Fitting an antibody to a charged and aromatic helix-turn-helix surface

The site on this helix-turn-helix domain protein from Posidoniimonas corsicana mixes chemistries. Arginines and a lysine lie among acidic residues, tryptophans, histidines and aliphatic side chains, spread over helices and loops. A binder must cover the hydrophobic parts while finding partners for the polar groups it takes out of water. All structures and binding effects described here are computed, not measured.

Target sequence: MQQTTRVLDSCRLPVIHIDTLAEHLRVERRWIINHWLKYDGPAGPCPHWRDGQNTFFHVGDLDEWTHRRCLPENR

Starting antibody Fv: VH: EVQLVESGGGLVQPGGSLRLSCAASGFTLNIYEMHWVRQAPGKGLEWVASIYAFINFPYYADSVKGRFTISADTSKNTAYLQMNSLRAEDTAVYYCARSDIGDEGSSDAFDYWGQGTLVTVSS VL: DIQMTQSPSSLSASVGDRVTITCRASQSIDDDLAWYQQKPGKAPKLLIYSASSLYSGVPSRFSGSRSGTDFTLTISSLQPEDFATYYCQQDDIFPYTFGQGTKVEIK

Predicted complex (target, then binder):
Amino acid sequence: MQQTTRVLDSCRLPVIHIDTLAEHLRVERRWIINHWLKYDGPAGPCPHWRDGQNTFFHVGDLDEWTHRRCLPENR
Amino acid sequence: EVQLVESGGGLVQPGGSLRLSCAASGFTLNIYEMHWVRQAPGKGLEWVASIYAFINFPYYADSVKGRFTISADTSKNTAYLQMNSLRAEDTAVYYCARSDIGDEGSSDAFDYWGQGTLVTVSS
Amino acid sequence: DIQMTQSPSSLSASVGDRVTITCRASQSIDDDLAWYQQKPGKAPKLLIYSASSLYSGVPSRFSGSRSGTDFTLTISSLQPEDFATYYCQQDDIFPYTFGQGTKVEIK
């Protein structure tokens, strides 16, 4: 069973690359880095992992984190 | 021509409420980050709240969290700041501003600002 | 939270002078720093973004630079219309924070 804060499980699918995420959100990659990956509020940073210059997310972790991030106490 | 016009400021007693509006023209609000920044009389600038309307993602300063709500209505091209439980220290000129977070240009910097609307909280 | 320490709080200079204003971040913010100009009774205007990039339509006498967590706004030859208060702001992480401002008076 996978920990909810795991950022290094590259074997679990589905995954999304940061550039694909940026395209979907209509933001620059830097916006995701600064406001999701560097987020230092109560919800913690957005779970992710890196392979060289590439950054990846599990889609389930994104869904959970964005929900948690948007709770009133964490906004 | 990009324009932001704030409205809804006024005099209110402590504990009261006000709703500020930021009507945008010359661009489509839904793909920009919108911000509220306030400036108390004779003081510096303080960031209050931001929202990225496309994904409905708000952010708040600790000083207003739980009392203020930022929102956007893309059909009216307008951002809002609902201010509840107002305190004397909320007295300020409130500016709305935007940032272009999707492309080159000013990055997260606030490239256009409105003229501001005054909120006075006084008994 | 990232504290932005801006200095000096005010200065007085003559037309044609070179003016520098400094801003120090309490931690690394990469190049995620903006400079704004605000005239009395008006909203701020963006001058510099990403520490050193000149915003469109801003006169070339304005420039920005970074050394580590120290940032500098320079006005190479002060003009009468540069009478204003200047603010730095970090846009690296929330909460966004501003310096306290530097009032520039022209004699």

Numbering runs sequentially along each chain and follows no antibody scheme. Binder residues carry the prefix VH or VL, and unprefixed residues belong to the target. Each round mutates the incumbent, the best design so far, and is judged against it.

Round 1. Would VL D32->E be considered an affinity-maturing mutation in the model? Prediction: No, it erodes affinity. In CDR-L1, VL D32 forms a salt bridge with R30 and a hydrogen bond with N34, both helical residues. Glutamate keeps the charge but carries it one methylene farther out, and the variant has no reliable binding pose. The position of the carboxylate probably matters as well as its charge. The starting design stays.

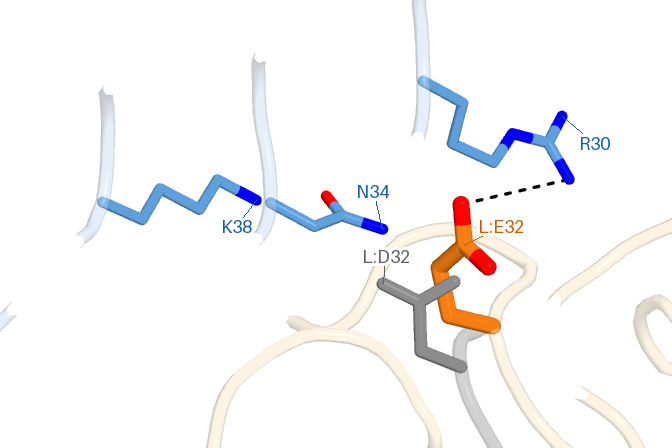
VL D32->E beside target R30, N34 and K38, with the old side chain gray, the new one orange and target residues blue. Dashes in these pictures mark polar contacts in a single prediction; the text goes by what most predictions agree on, which may be fewer bonds.

Round 2. Is the variant with VH G102->P and VL F94->W expected to gain or lose affinity relative to the incumbent? Prediction: It loses a great deal. VH G102 in CDR-H3 only grazes the loop of R26, V27 and E28, while VL F94 in CDR-L3 rests against H35. The variant cannot be placed on the target with confidence. Proline may restrict the backbone, or tryptophan may crowd H35, but the paired mutations cannot be judged separately. Both are dropped.

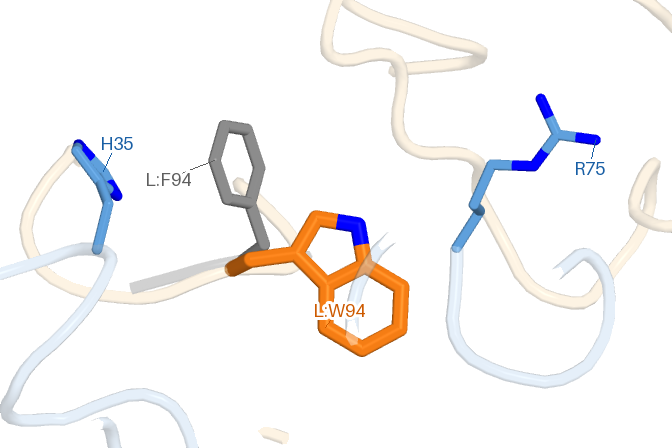
VL F94->W, laid onto the earlier design's pose, with target H35 and R75.

Round 3. Is VH F54->I expected to increase affinity for the target? Prediction: No; a large decrease is expected. The ring of VH F54, in CDR-H2, lies against L25 and R26. Isoleucine is also hydrophobic, yet no dependable complex emerges. Its smaller, branched side chain presumably cannot replace the flat face that phenylalanine offers these residues. The incumbent stands.

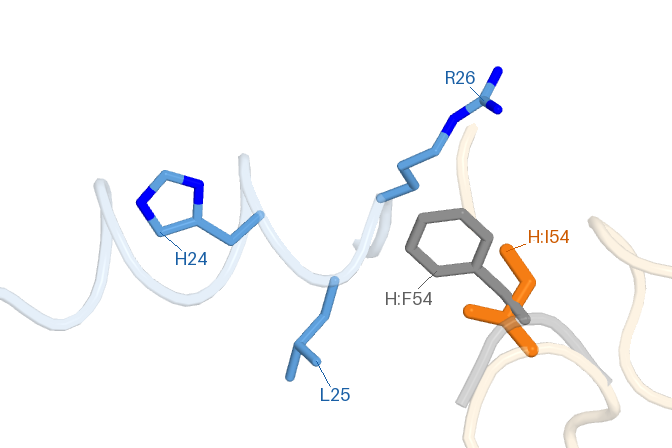
VH F54->I with target H24, L25 and R26.

Round 4. Are VH F54->W and VL F94->P together predicted to be deleterious to binding? Prediction: Yes, severely so. The two phenylalanines cover different patches, L25 and R26 for VH F54 and H35 for VL F94, and with both replaced the binding mode becomes uncertain. Tryptophan may be too large for the first patch, while proline takes an aromatic ring from the second. Either could be responsible, and neither is kept.

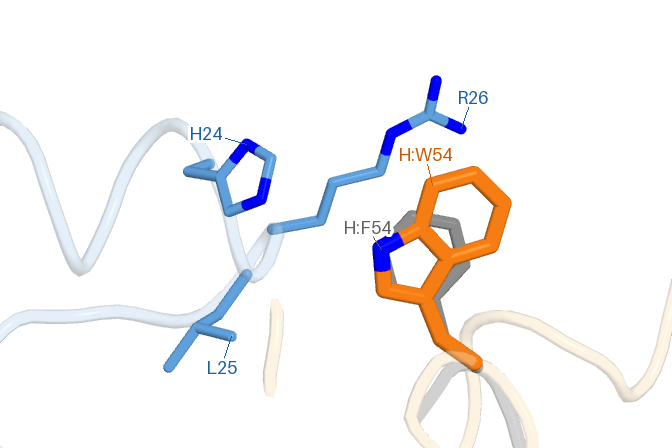
VH F54->W with target H24, L25 and R26.

Round 5. Is the VH Y59->S variant modelled as a poorer binder than the incumbent? Prediction: No, it is a better binder. At this CDR-H2 position, tyrosine leans on R69, whereas serine hydrogen-bonds to it. Nearby, VH F57 trades contact with T66 for contact with W31. The backbone of VL D91 gains a hydrogen bond to N34, and VH D108 loses one to H35. A small hydroxyl side chain seems to suit R69 and may let the loop settle differently. This variant becomes the incumbent.

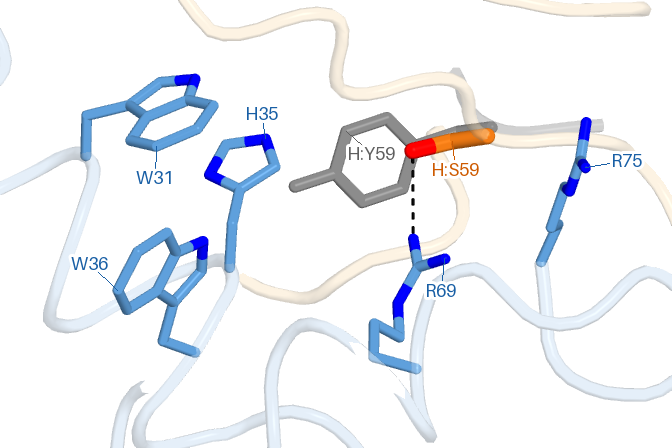
VH Y59->S with target W31, H35, W36, R69 and R75.

Round 6. Is VL Y96->R likely to make the binder stickier toward the target? Prediction: No, likely far less sticky. VL Y96 in CDR-L3 both packs against H35 and hydrogen-bonds to it. With arginine there, no trustworthy pose is found. The likely cost is the loss of a ring that does two jobs, perhaps compounded by bringing positive charge to an already basic helix. The tyrosine stays.

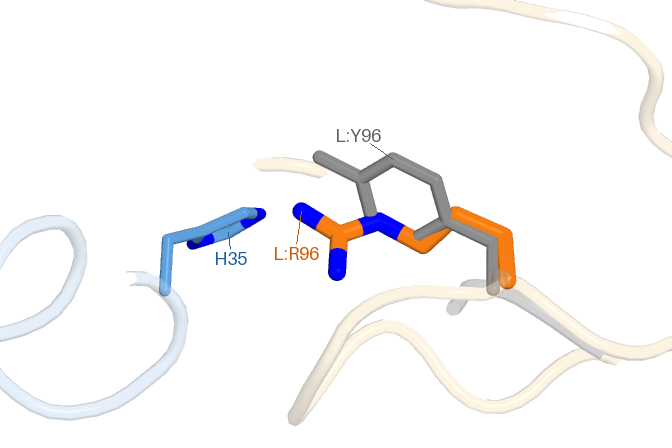
VL Y96->R, laid onto the earlier design's pose, with target H35.

Round 7. Would VL D32->K count as a predicted affinity-maturing mutation? Prediction: No, it erodes affinity sharply. In the current incumbent, VL D32 hydrogen-bonds to N34, and R30, its salt-bridge partner in the starting design, is nearby. Lysine is longer and oppositely charged, and the variant has no settled pose. Repulsion from R30 would explain why this result is worse than that for glutamate. The mutation is discarded.

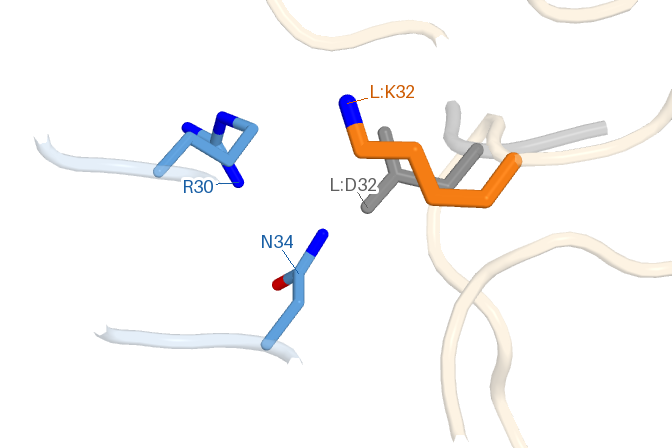
VL D32->K with target R30 and N34.

Round 8. Does the variant with VH F57->L and VH D100->W gain or lose computed affinity? Prediction: It loses affinity. VH F57 in CDR-H2 spans W31, W36, W65, R69 and C70, of which leucine reaches only W36 and R69. VH D100 in CDR-H3 brushes R30, and tryptophan finds no lasting contact in its place. VH D108 regains its hydrogen bond to H35 but loses a salt bridge with R30, and the hydrogen bonds from VH E33 to W31 and VL D91 to N34 disappear. Thinner coverage of the tryptophans is a plausible cause, though neither mutation is isolated. The incumbent is unchanged.

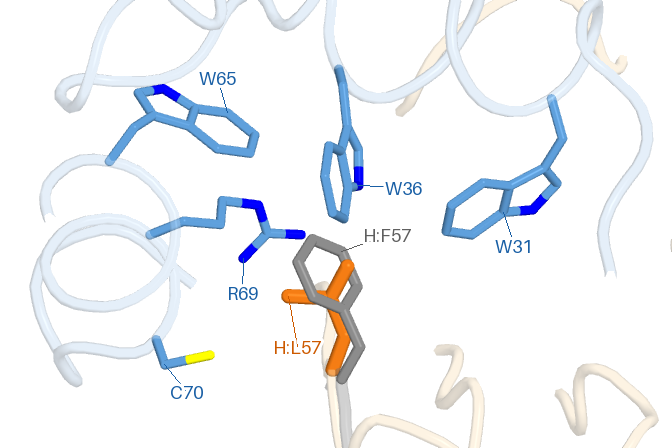
VH F57->L with target W31, W36, W65, R69 and C70.

Round 9. Is VH G102->R expected to raise affinity? Prediction: Yes, an increase is expected. Where glycine merely skims the target loop, arginine packs against R26. Despite their like charges, arginines can associate through their aliphatic stems or stacked guanidinium groups. Elsewhere, VH I55 gains contact with W31, VH D108 hydrogen-bonds to H35, and the R30 salt bridge passes from VH D108 to VL D30, while VL D91 lets go of N34. Both the added packing and these shifts may contribute. VH R102 joins VH S59 in the new incumbent.

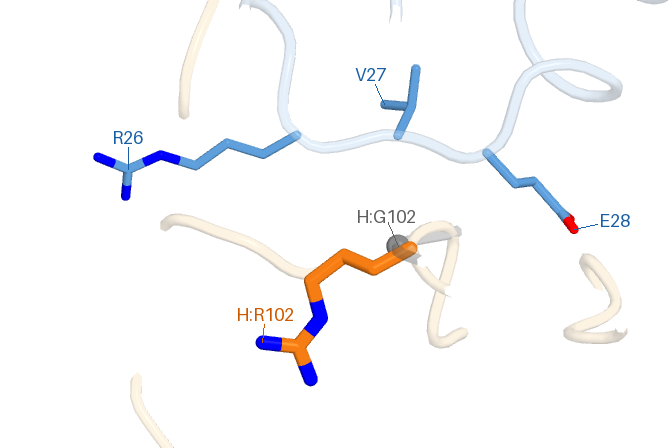
VH G102->R with target R26, V27 and E28.

Round 10. Are VH A53->P and VH I55->V together expected to harm binding? Prediction: Yes, the pair is deleterious. Both lie in CDR-H2. VH position 53 makes no steady contact as either alanine or proline. VH I55 packs against L25 and W31, but the shorter valine scarcely reaches L25, and the salt bridge between VL D30 and R30 also goes. Lost hydrophobic contact could account for the result, as could an effect of proline on the loop. Neither mutation is retained.

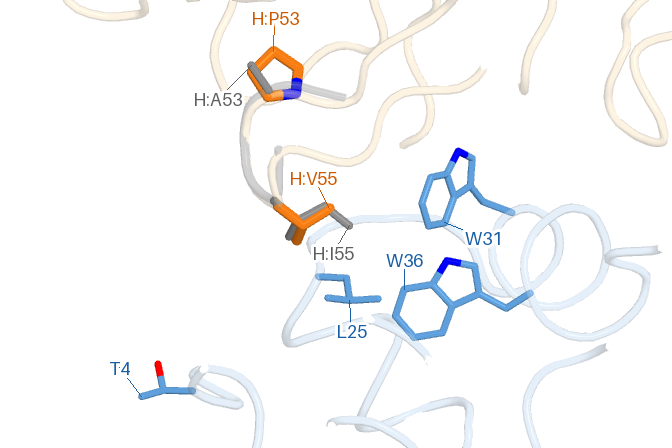
VH I55->V and VH A53->P with target T4, L25, W31 and W36.

Round 11. Is the VH I55->W variant predicted to bind more poorly than the incumbent? Prediction: Yes, much more poorly. The isoleucine's contacts with L25 and W31 give way to a complex with no credible pose. An indole is probably too bulky here. Taken with the valine variant, this suggests a space suited to a medium-sized aliphatic side chain. VH I55 remains.

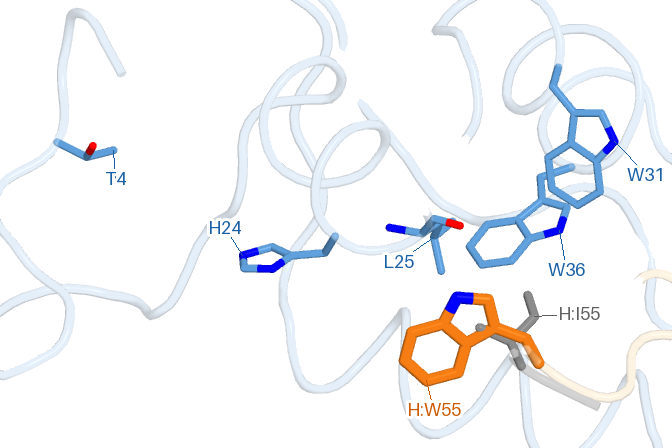
VH I55->W with target T4, H24, L25, W31 and W36.

Round 12. Are VH P58->I and VH I101->V likely to make the binder stickier? Prediction: Yes, likely stickier. In CDR-H2, VH I58 keeps the proline's backbone hydrogen bond to R69 and its packing against R75. In CDR-H3, VH V101 keeps the isoleucine's contacts with V27 and W31 and its backbone-to-backbone hydrogen bond with E28. VH F57 exchanges C70 for H35, and VL D92 loses a backbone hydrogen bond to N34. These contacts do not explain the gain, and neither mutation can claim it alone. Both enter the incumbent.

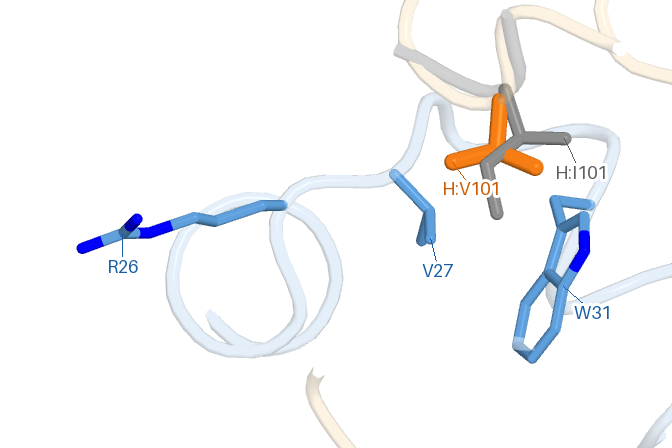
VH I101->V with target R26, V27 and W31.

Round 13. Would VH N56->S be expected to mature affinity? Prediction: No, affinity stays roughly flat. VH N56 in CDR-H2 makes only glancing contact with C70 and R75, and serine does the same with C70 alone. Exchanging small polar residues with so little hold on the target apparently matters little. The incumbent keeps its asparagine.

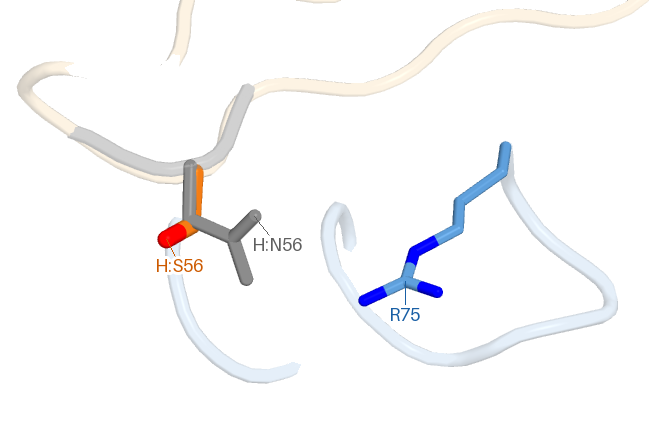
VH N56->S with target R75.

Round 14. Is the variant with VH I31->Q and VL I93->E expected to gain or lose affinity? Prediction: It loses affinity. VH I31 in CDR-H1 has a marginal contact with R26, which glutamine does not sustain. VL I93 in CDR-L3 packs against K38. Glutamate might seem a natural partner for that lysine, but it ends up close to the like-charged D40. Repulsion and lost packing are the likelier explanation, although the VH mutation may contribute. Both are set aside.

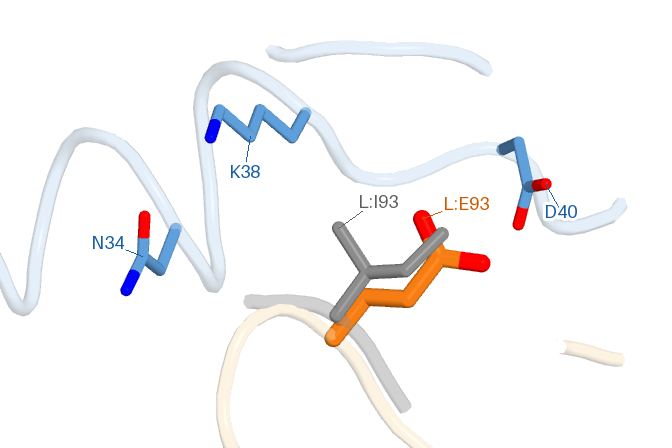
VL I93->E with target N34, K38 and D40.

Round 15. Are VH F57->V and VL D32->G expected to increase affinity? Prediction: No; a decrease is expected. VH F57 lies against W31, H35, W36 and R69, whereas valine makes only faint contact with W31, W36 and R69. Glycine gives up the salt bridge from VL D32 to R30 and the hydrogen bond to N34. VL D30 and VL I93 also release K38, and VL Y96 loses its hydrogen bond to H35. New backbone hydrogen bonds from VH G105 and VH S107 to E28, plus packing of VH S107 on W31, apparently fail to compensate. The blame cannot be divided, and the incumbent holds.

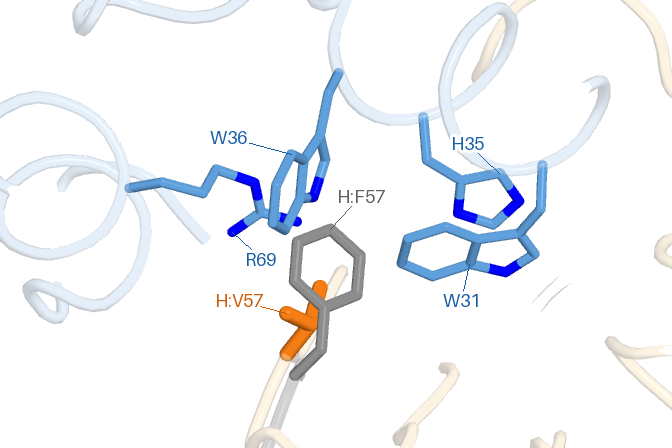
VH F57->V with target W31, H35, W36 and R69.

Round 16. Is VH V101->Y predicted to be deleterious to binding? Prediction: Yes, deleterious. Tyrosine packs against R30 and W31 and hydrogen-bonds to N34, but it forfeits the valine's contact with V27 and the backbone hydrogen bond with E28. The larger ring probably draws CDR-H3 away from the target loop, which both valine and isoleucine can hold. The valine stays.

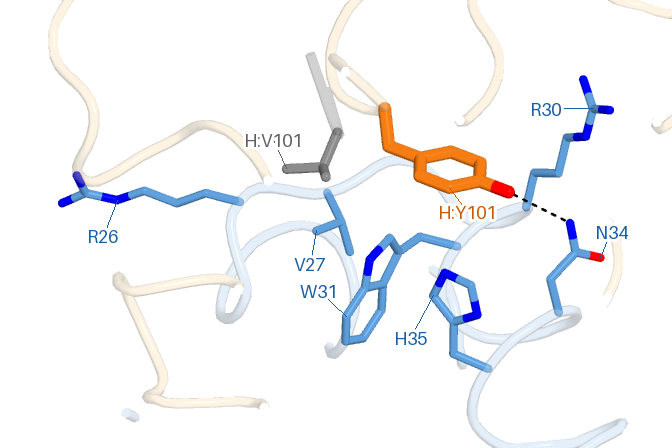
VH V101->Y with target R26, V27, R30, W31, N34 and H35.

Round 17. Is the VH D103->N variant modelled as a poorer binder than the incumbent? Prediction: No, it is an about equivalent binder. This CDR-H3 residue is only in fleeting contact with E28, whether as aspartate or asparagine. Removing its charge therefore seems to relieve little repulsion. The mutation is not adopted.

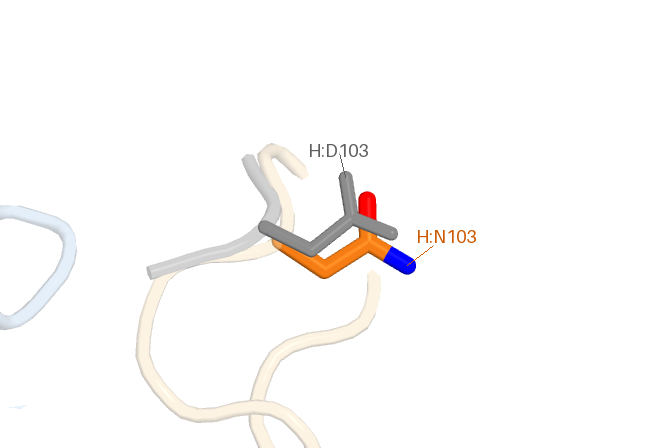
VH D103->N, with no target residue close enough to be drawn.

The best design overall carries VH P58->I, VH Y59->S, VH I101->V and VH G102->R, with VL unchanged. It is predicted to bind far better than the starting design, and its interface is modelled with confidence.

Final sequence: VH: EVQLVESGGGLVQPGGSLRLSCAASGFTLNIYEMHWVRQAPGKGLEWVASIYAFINFISYADSVKGRFTISADTSKNTAYLQMNSLRAEDTAVYYCARSDVRDEGSSDAFDYWGQGTLVTVSS VL: DIQMTQSPSSLSASVGDRVTITCRASQSIDDDLAWYQQKPGKAPKLLIYSASSLYSGVPSRFSGSRSGTDFTLTISSLQPEDFATYYCQQDDIFPYTFGQGTKVEIK

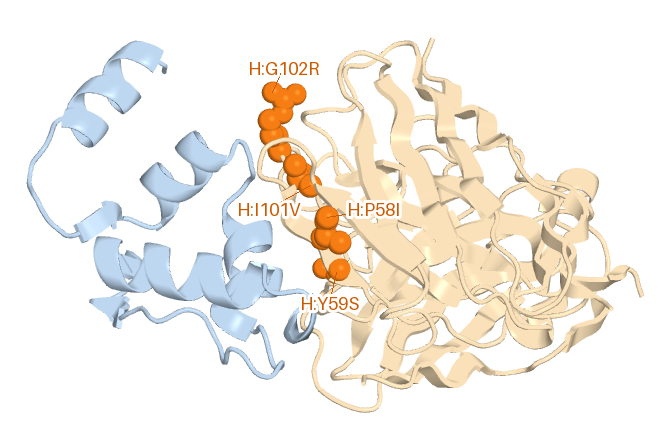
The whole final complex, with the target pale blue, the binder pale orange and the side chains that differ from the start as orange spheres.

For this target, the predictions favor closely sized hydrophobic side chains over L25, R26, V27 and W31. These are phenylalanine at VH 54, isoleucine at VH 55 and a compact aliphatic residue at VH 101 that preserves the backbone bond to E28. VH Y52 adds packing and hydrogen bonds to the target backbone, and arginine at VH 102 covers R26. Across W31, H35, W36 and R69, phenylalanine appears preferable at VH 57, though its replacements come only in pairs. R69 is well served by serine at VH 59 and the backbone of VH I58.

On the VL side, the predictions favor tyrosine at VL 96 against H35, with VL F94 alongside, and a short acid at VL 32 for R30 and N34. VL D30 and VL D92 pair with K38 while VL I93 packs against it. They argue against bulky rings at VH 55 or VH 101, a branched substitute for VH F54, a longer acid at VL 32, positive charge at VL 32 or VL 96, and probably an acid near D40. Conservative polar swaps at VH 56 and VH 103 are expected to change little.